Scientist: The site on the bacterial cation tolerance protein CutA is largely a helix running into a loop, with charged side chains, hydrophobic ones and exposed backbone close together. How does a nanobody satisfy all three?

The target sequence is: MTDKIVVLVTASNARECARIARHLLDKRLIACANLIPQVRSLYHWKGKIADEKECLMLLKSSRELLPTLQTEIEKLHSYSVPEIIALPIIDGSPNYLNWIAECVGASKI

The starting nanobody is: EVQLVESGGGLVQAGESLRLSCAASGSTRHILKTGWYRQPPGKQREGVAAIHDWGKILYAESVKGRFAISKANAKNTVYLQMNSLRPEDTAVYYCKVSKRGVDYWGQGTQVTVSS

This is the structural model for those sequences.
Amino acid sequence: MTDKIVVLVTASNARECARIARHLLDKRLIACANLIPQVRSLYHWKGKIADEKECLMLLKSSRELLPTLQTEIEKLHSYSVPEIIALPIIDGSPNYLNWIAECVGASKI
Amino acid sequence: EVQLVESGGGLVQAGESLRLSCAASGSTRHILKTGWYRQPPGKQREGVAAIHDWGKILYAESVKGRFAISKANAKNTVYLQMNSLRPEDTAVYYCKVSKRGVDYWGQGTQVTVSS
């Protein structure tokens, strides 16, 4: 029902996450960023399991803005292929979802 | 709470102009978006124009080039200038503001355009 999304992005550290998040907020591409400054990332890398500390951020936006979000994050991100995954918000507080809509520069009147 | 008063509606001939005003009072801090919406006779309410507090302006395709939305900073007032009016612009026009996710609506002003 809602067109609102949560975008998951990882970066190497909290400083990078904050820098990217501020840029996206300034451009009205997200309403909010929640930063989880240390996550433990376990993943396949060069035939082994890597085990690294990263920062995870949860970005609140709308589906219409996802292509632009991806482009802007890729410009700023230190990784050549950053993790950028969008999840649909299936439901939520009506006032909170409306607040997201008013904060971002989507095309809806 | 925010209170909205629309004014400037009336009966006009096709091709003429009207200017609608939406004056906001009460707790008007943190209004992020002000918009004009209209409900034509027998139809659902539809968006006409909106202005964001950071400057972005949006128009419905049906009014682009004819209508202009603007804001008077000192008066907490948003205007809709409606030029080259057509009979299909006949509707009740509503002002809406969005503040911290809560929508506040005016009571509406009638615009009737006759040929």

Colleague: Every structure and binding outcome here is predicted from a modelled interface, not measured. Numbering runs sequentially along each chain, with no antibody scheme. At the start, binder L32, K33 and S98 surround target E102, while binder G101 and D103 hydrogen-bond to target N98. CDR2 and the binder's framework residue Y37 lie along the target's terminal loop.

Scientist: That is our parent sequence for round one. What happens to binding with L32→K + L58→Y + Y59→I?

Colleague: It likely goes down, so the parent sequence stays. Binder L32 rests against target E102, binder L58 covers target S107 and I109, and binder Y59 grazes that isoleucine. The variant has no reliable bound structure, and the blame can't be divided among the changes.

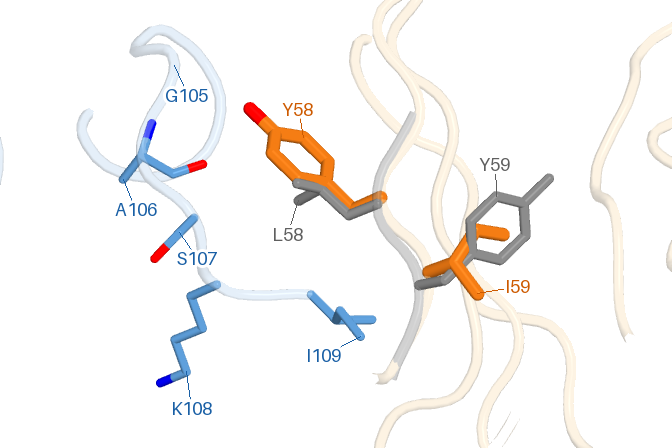
L58→Y + Y59→I overlaid on the earlier pose, with old side chains gray, new ones orange and target G105 to I109 blue. Throughout, dashed lines are the polar contacts of just the one model drawn; the text follows the consensus of the predictions, so the two can differ.

Scientist: Does S98→G disrupt association with the target?

Colleague: No, association is predicted to improve, and this becomes the parent sequence. The CDR3 serine leans on target E102, which glycine only brushes. Binder H52 gains a hydrogen bond to that glutamate's backbone, and the backbone of binder G101 also bonds to the glutamate. Binder K33 loses its salt bridge to target E102 and its packing there and on target I109. Removing the side chain may let the loops settle into better hydrogen bonding.

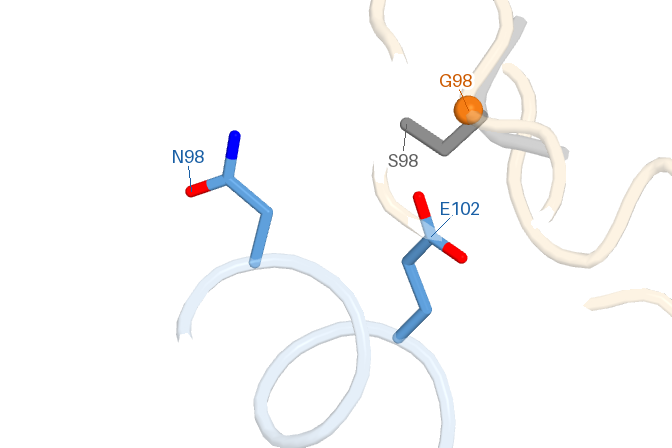
S98→G beside target N98 and E102.

Scientist: Would K56→Y compromise the binder's hold?

Colleague: Yes, probably severely, so it is dropped. Binder K56, in CDR2, lies against target G105 and hydrogen-bonds to its backbone. The tyrosine variant can't be placed with confidence, and the contacts don't say why.

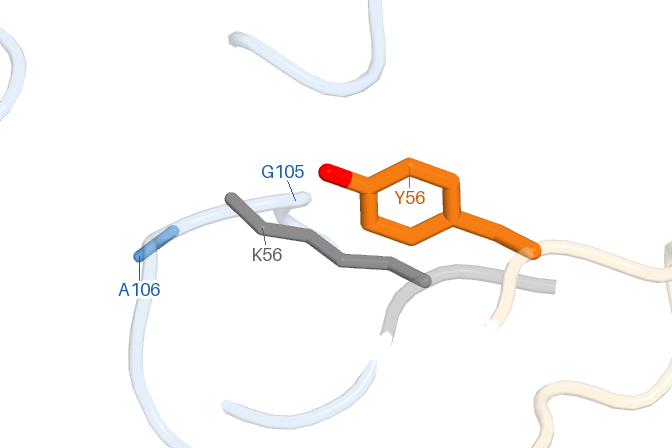
K56→Y near target G105 and A106.

Scientist: Does G98→A + K99→R + G101→I retain, exceed or fall short of the parent sequence's binding?

Colleague: It is predicted to fall far short. Binder G98 and K99 only skim target E102, but the backbone of binder G101 bonds to target N98 and E102. No dependable complex emerges. Replacing both glycines may restrict the shape of CDR3, though this round isolates neither.

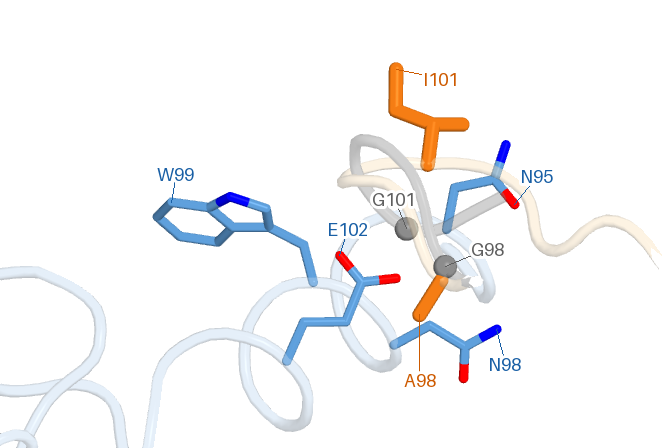
G101→I + G98→A overlaid on the earlier pose, with target N95, N98, W99 and E102.

Scientist: Would W54→Y leave the nanobody binding any differently?

Colleague: Yes, far more weakly, by prediction. Binder W54, in CDR2, lies against target R28 and G105, whereas the tyrosine's placement is uncertain. Its smaller ring may be unable to replace the broad face of the indole.

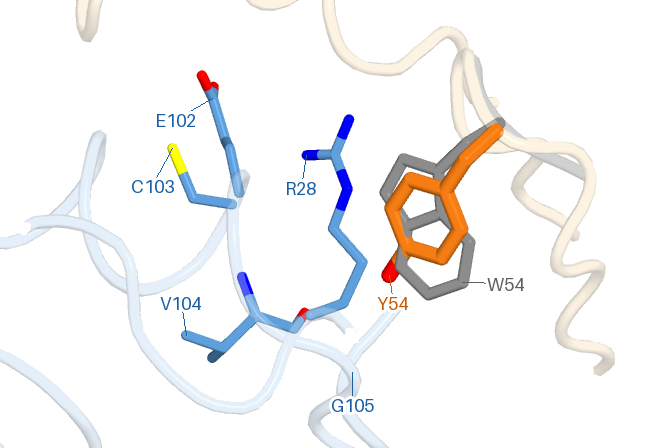
W54→Y with target R28 and E102 to G105.

Scientist: Suppose I introduce K33→T + G98→S + D103→E. What happens to binding?

Colleague: Predicted binding drops sharply. Binder K33 bonds to the backbone of target K108, while binder G98 and D103 sit near target E102. The variant has no trustworthy structure. Threonine may lack lysine's reach, serine undoes the earlier gain, and glutamate keeps a negative charge near the target's, so any could contribute.

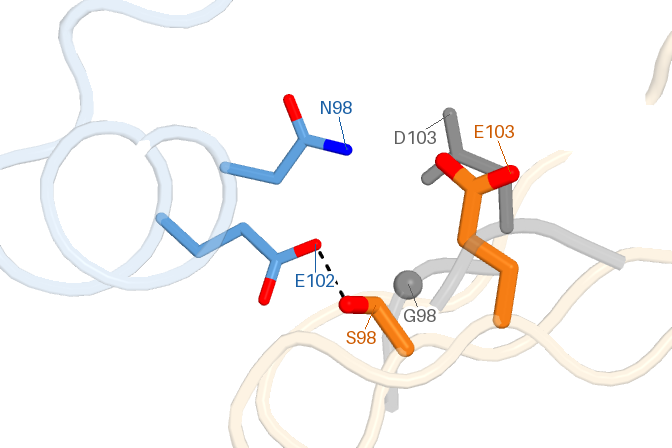
D103→E + G98→S beside target N98 and E102.

Scientist: What happens to binding with L58→Y alone?

Colleague: It likely goes down a long way. Binder L58 fits against target S107 and I109, and with tyrosine the binder finds no convincing position. Perhaps that spot suits a compact aliphatic group better than a long ring with a polar tip.

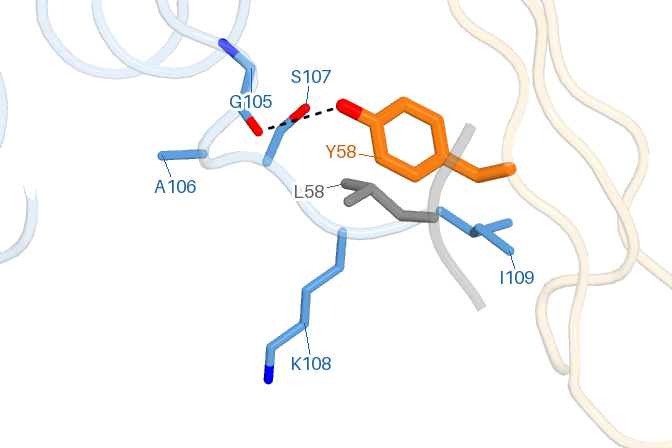
L58→Y alongside target G105 to I109.

Scientist: Does D103→Y disrupt association?

Colleague: No, it is expected to promote it, and the change joins the parent sequence. The CDR3 aspartate puts a negative charge close to target E102. Tyrosine is neutral, and it both rests on and hydrogen-bonds to target N98. Relief of repulsion and the new contact are both plausible reasons.

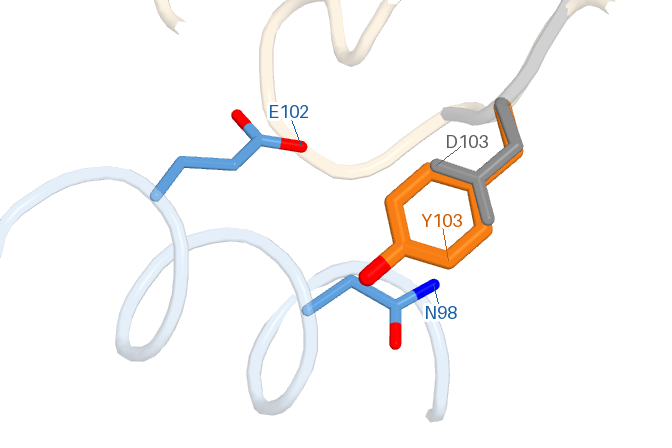
D103→Y with target N98 and E102.

Scientist: Would K33→L + L58→W + V102→D compromise the hold?

Colleague: Yes, likely by a wide margin. No reliable arrangement emerges, but each change is suspect. Leucine can't make binder K33's side-chain bond to the backbone of target K108, tryptophan may crowd target S107 and I109, and aspartate brings negative charge where binder V102 grazes target N95 and E102.

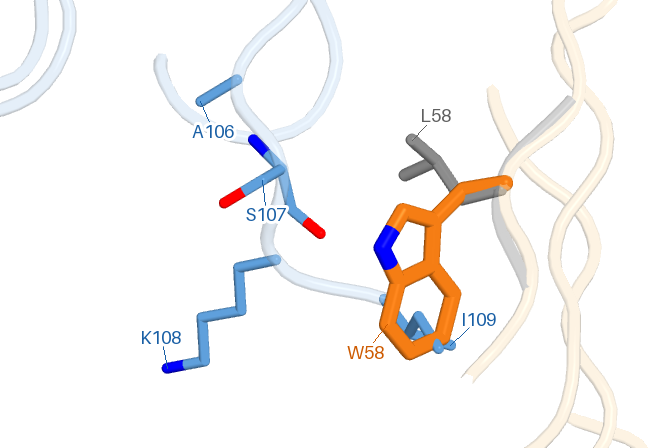
L58→W overlaid on the earlier pose, with target A106 to I109.

Scientist: Does V102→Q retain, exceed or fall short of the parent sequence's binding?

Colleague: It falls far short in the prediction. Binder V102 has only glancing contact with target N95 and E102, and the glutamine variant's position is unresolved. Such light contacts don't explain the loss; the valine might help shape CDR3.

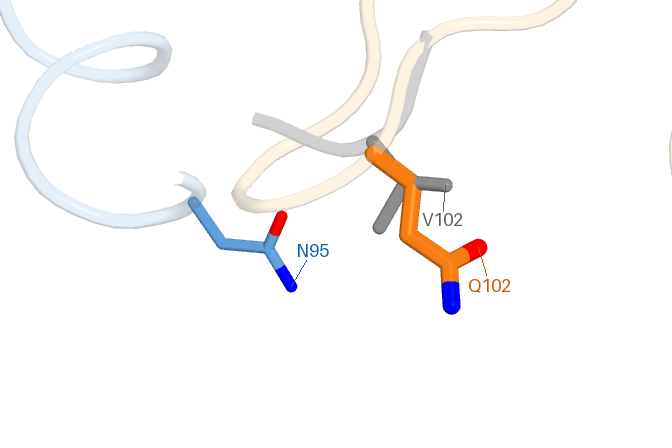
V102→Q overlaid on the earlier pose, near target N95.

Scientist: Would L58→Y + G98→K + G101→S make it bind any differently?

Colleague: Yes, it is expected to bind much more weakly. The changes replace the leucine against target S107 and I109, along with both CDR3 glycines near target E102, and leave no credible complex. L58→Y is damaging alone in the previous parent sequence, so this round says little about the glycines.

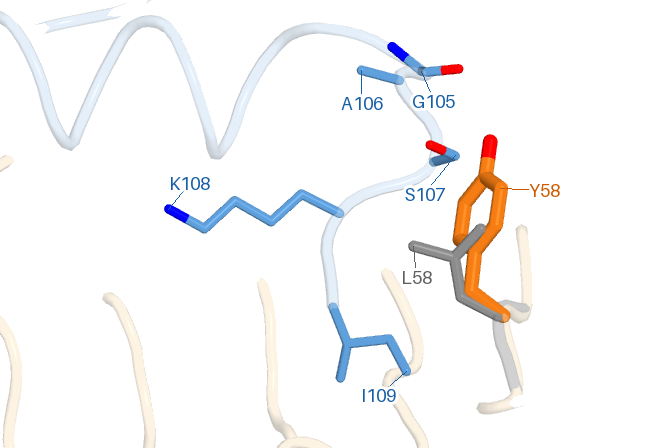
L58→Y overlaid on the earlier pose, with target G105 to I109.

Scientist: Say I introduce L32→Y. What happens to binding?

Colleague: Computed binding decreases. In CDR1, tyrosine keeps leucine's contact with target E102 and adds target W99. Binder K33 regains its salt bridge and its packing on target I109. However, binder H52's bond moves from the backbone of target E102 to its side chain, binder G101 loses its bond to target N98, and binder K56 stops packing on target G105. The ring may win contacts by displacing more useful ones.

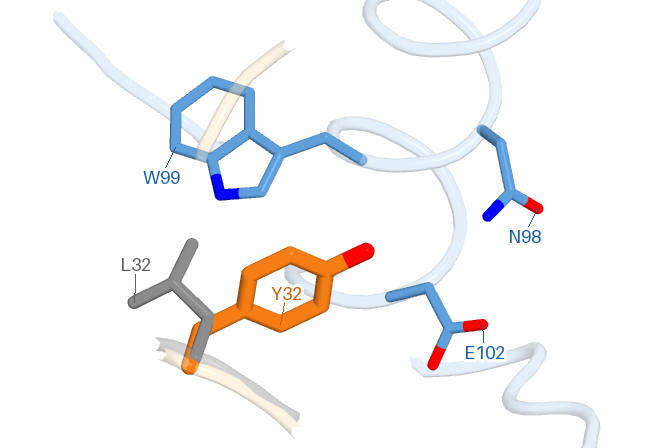
L32→Y with target N98, W99 and E102, the old binder overlaid on the new pose.

Scientist: What happens to binding in the L32→E variant?

Colleague: It likely goes down. Leucine's packing on target E102 gives way to faint contact with that residue and target W99, possibly because the two acids repel. Binder G101 also loses its bond to target E102. New packing by binder K33 and W54, on target I109 and E102 respectively, apparently doesn't compensate.

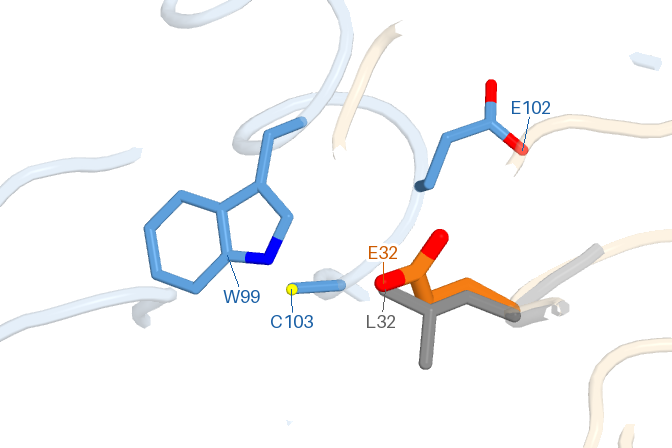
L32→E near target W99, E102 and C103.

Scientist: Does G98→N disrupt association?

Colleague: Yes, the predicted disruption is large. Binder G98 just reaches target E102, and the asparagine variant has no well-defined placement. Since glycine also beats serine here, there may be little room for a side chain.

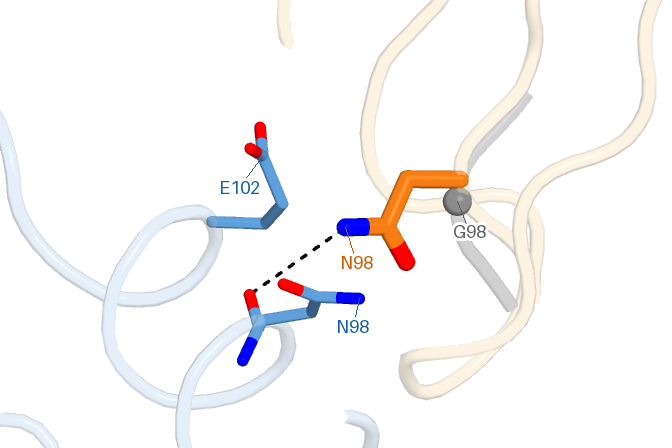
Binder G98→N beside target N98 and E102.

Scientist: Would K56→Y compromise the hold of the present parent sequence?

Colleague: Unlikely; the hold probably tightens, and the change is kept. Tyrosine preserves lysine's packing and backbone bond at target G105 and adds a bond to the backbone of target A106. Binder W54 gains contact with target E102, while binder H52 loses its bond to that residue's backbone. The same change fares very poorly in round three, where the parent sequence differs only in having D103 instead of Y103. Its effect therefore seems to depend on context, though the contacts don't show how.

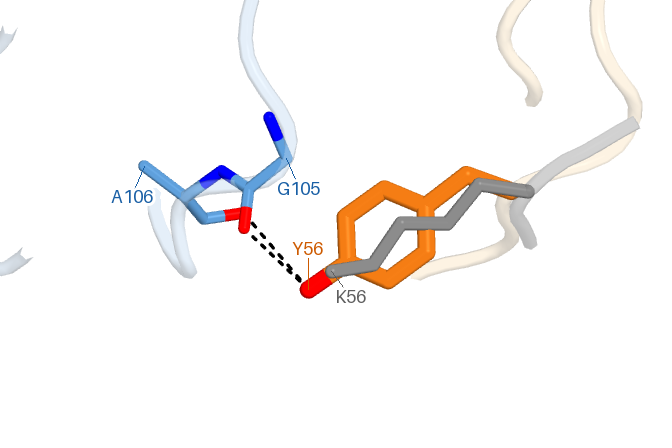
K56→Y beside target G105 and A106.

Scientist: Does R29→S retain, exceed or fall short of that binding?

Colleague: It is predicted to retain it, and the parent sequence stays as it is. Neither residue at this CDR1 position touches the target consistently. Binder H52 loses its packing on target E102, at no evident cost.

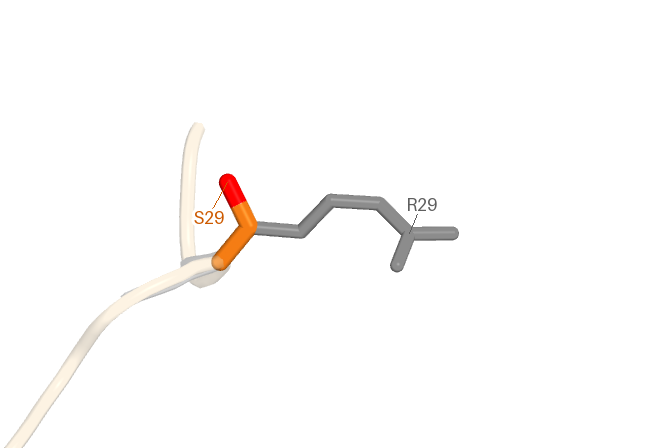
R29→S, with no target residue close enough to draw.

Scientist: Would W54→F leave it binding any differently?

Colleague: Yes, more weakly, as modelled. Tryptophan spans target R28, E102, C103 and V104, of which phenylalanine keeps only R28 and C103. Binder Y56 also loses its bond to target A106. Together with the tyrosine result, this suggests that the patch needs the larger ring system.

Before weighing that against other changes, note that the parent sequence keeps W54.

Scientist: Suppose I introduce G101→S. What happens to binding?

Colleague: Predicted binding decreases steeply. Binder G101 uses its backbone to bond to target N98 and E102, and the serine variant yields no secure complex. Even a small side chain may block that approach or disfavor the backbone angles it needs.

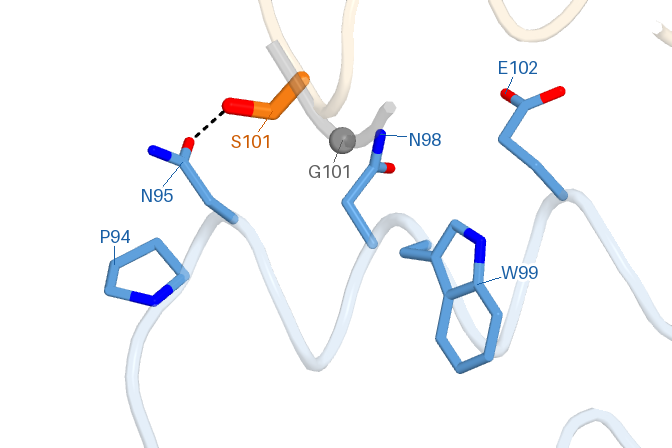
G101→S with target P94, N95, N98, W99 and E102.

Scientist: And W54→F is compared with that same parent sequence?

Colleague: Yes, one that still has G101, so its predicted loss belongs to the ring change alone.

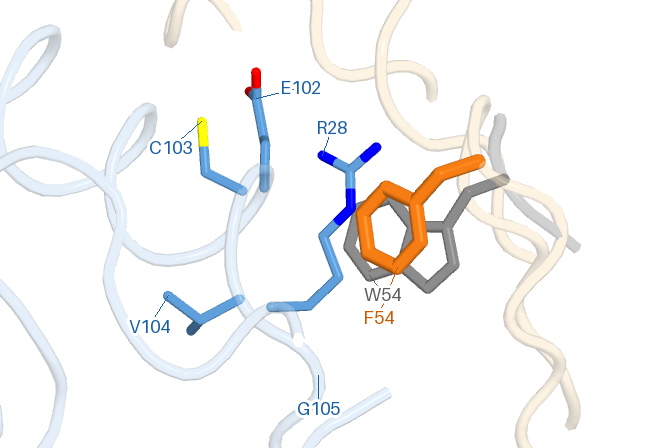
W54→F with target R28 and E102 to G105.

Scientist: What happens to binding with L32→N + Y59→V + Y103→G?

Colleague: It likely goes up, and all three are kept. Binder N32 lies against target E102 as leucine does, and adds a hydrogen bond, an amide being a natural partner for a carboxylate. Binder V59, like the tyrosine, only grazes target I109. Binder G103 gives up the tyrosine's contacts with target N98. The new hydrogen bond is an appealing explanation, but no change is isolated.

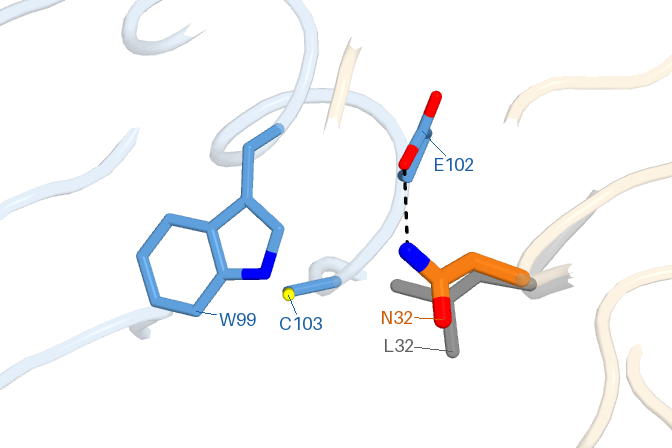
L32→N near target W99, E102 and C103.

Scientist: Which design is best overall?

Colleague: That one, with L32→N + K56→Y + Y59→V + S98→G + D103→G relative to the start. It is predicted to bind far better than the starting nanobody, and its interface is modelled with confidence.

Its sequence is: EVQLVESGGGLVQAGESLRLSCAASGSTRHINKTGWYRQPPGKQREGVAAIHDWGYILVAESVKGRFAISKANAKNTVYLQMNSLRPEDTAVYYCKVGKRGVGYWGQGTQVTVSS

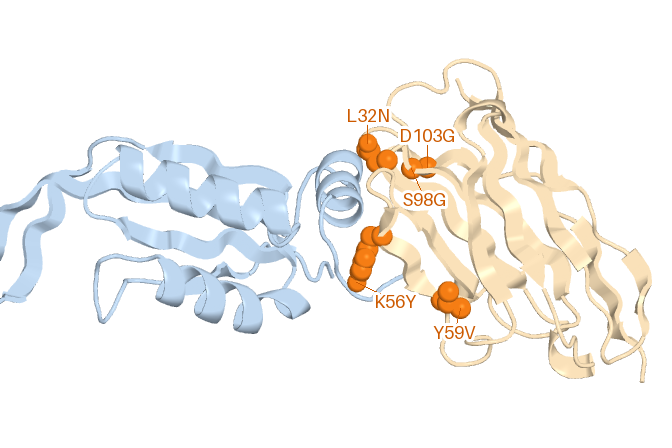
The whole final complex, with the target pale blue, the binder pale orange and side chains that differ from the start as orange spheres.

Scientist: So what does this target want from a binder?

Colleague: Along the helix, the predictions favor hydrogen bonding around target E102, supplied by binder N32, H52 and the backbone of G101, which also reaches target N98. They favor glycine at binder positions 98 and 101 and keeping valine at 102. A salt bridge to the glutamate appears dispensable.

Toward the loop, they favor a broad tryptophan at binder 54, and hydrogen bonds to the target's exposed backbone from binder K33, Y37 and Y56, the last helping only once binder D103 is replaced. Binder Y37, A50 and a compact L58 surround target I109.

They argue against acids at binder 32 or 103 near the target's glutamate, tyrosine at 32, smaller rings at 54, bulky aromatics at 58, and side chains at 98 or 101.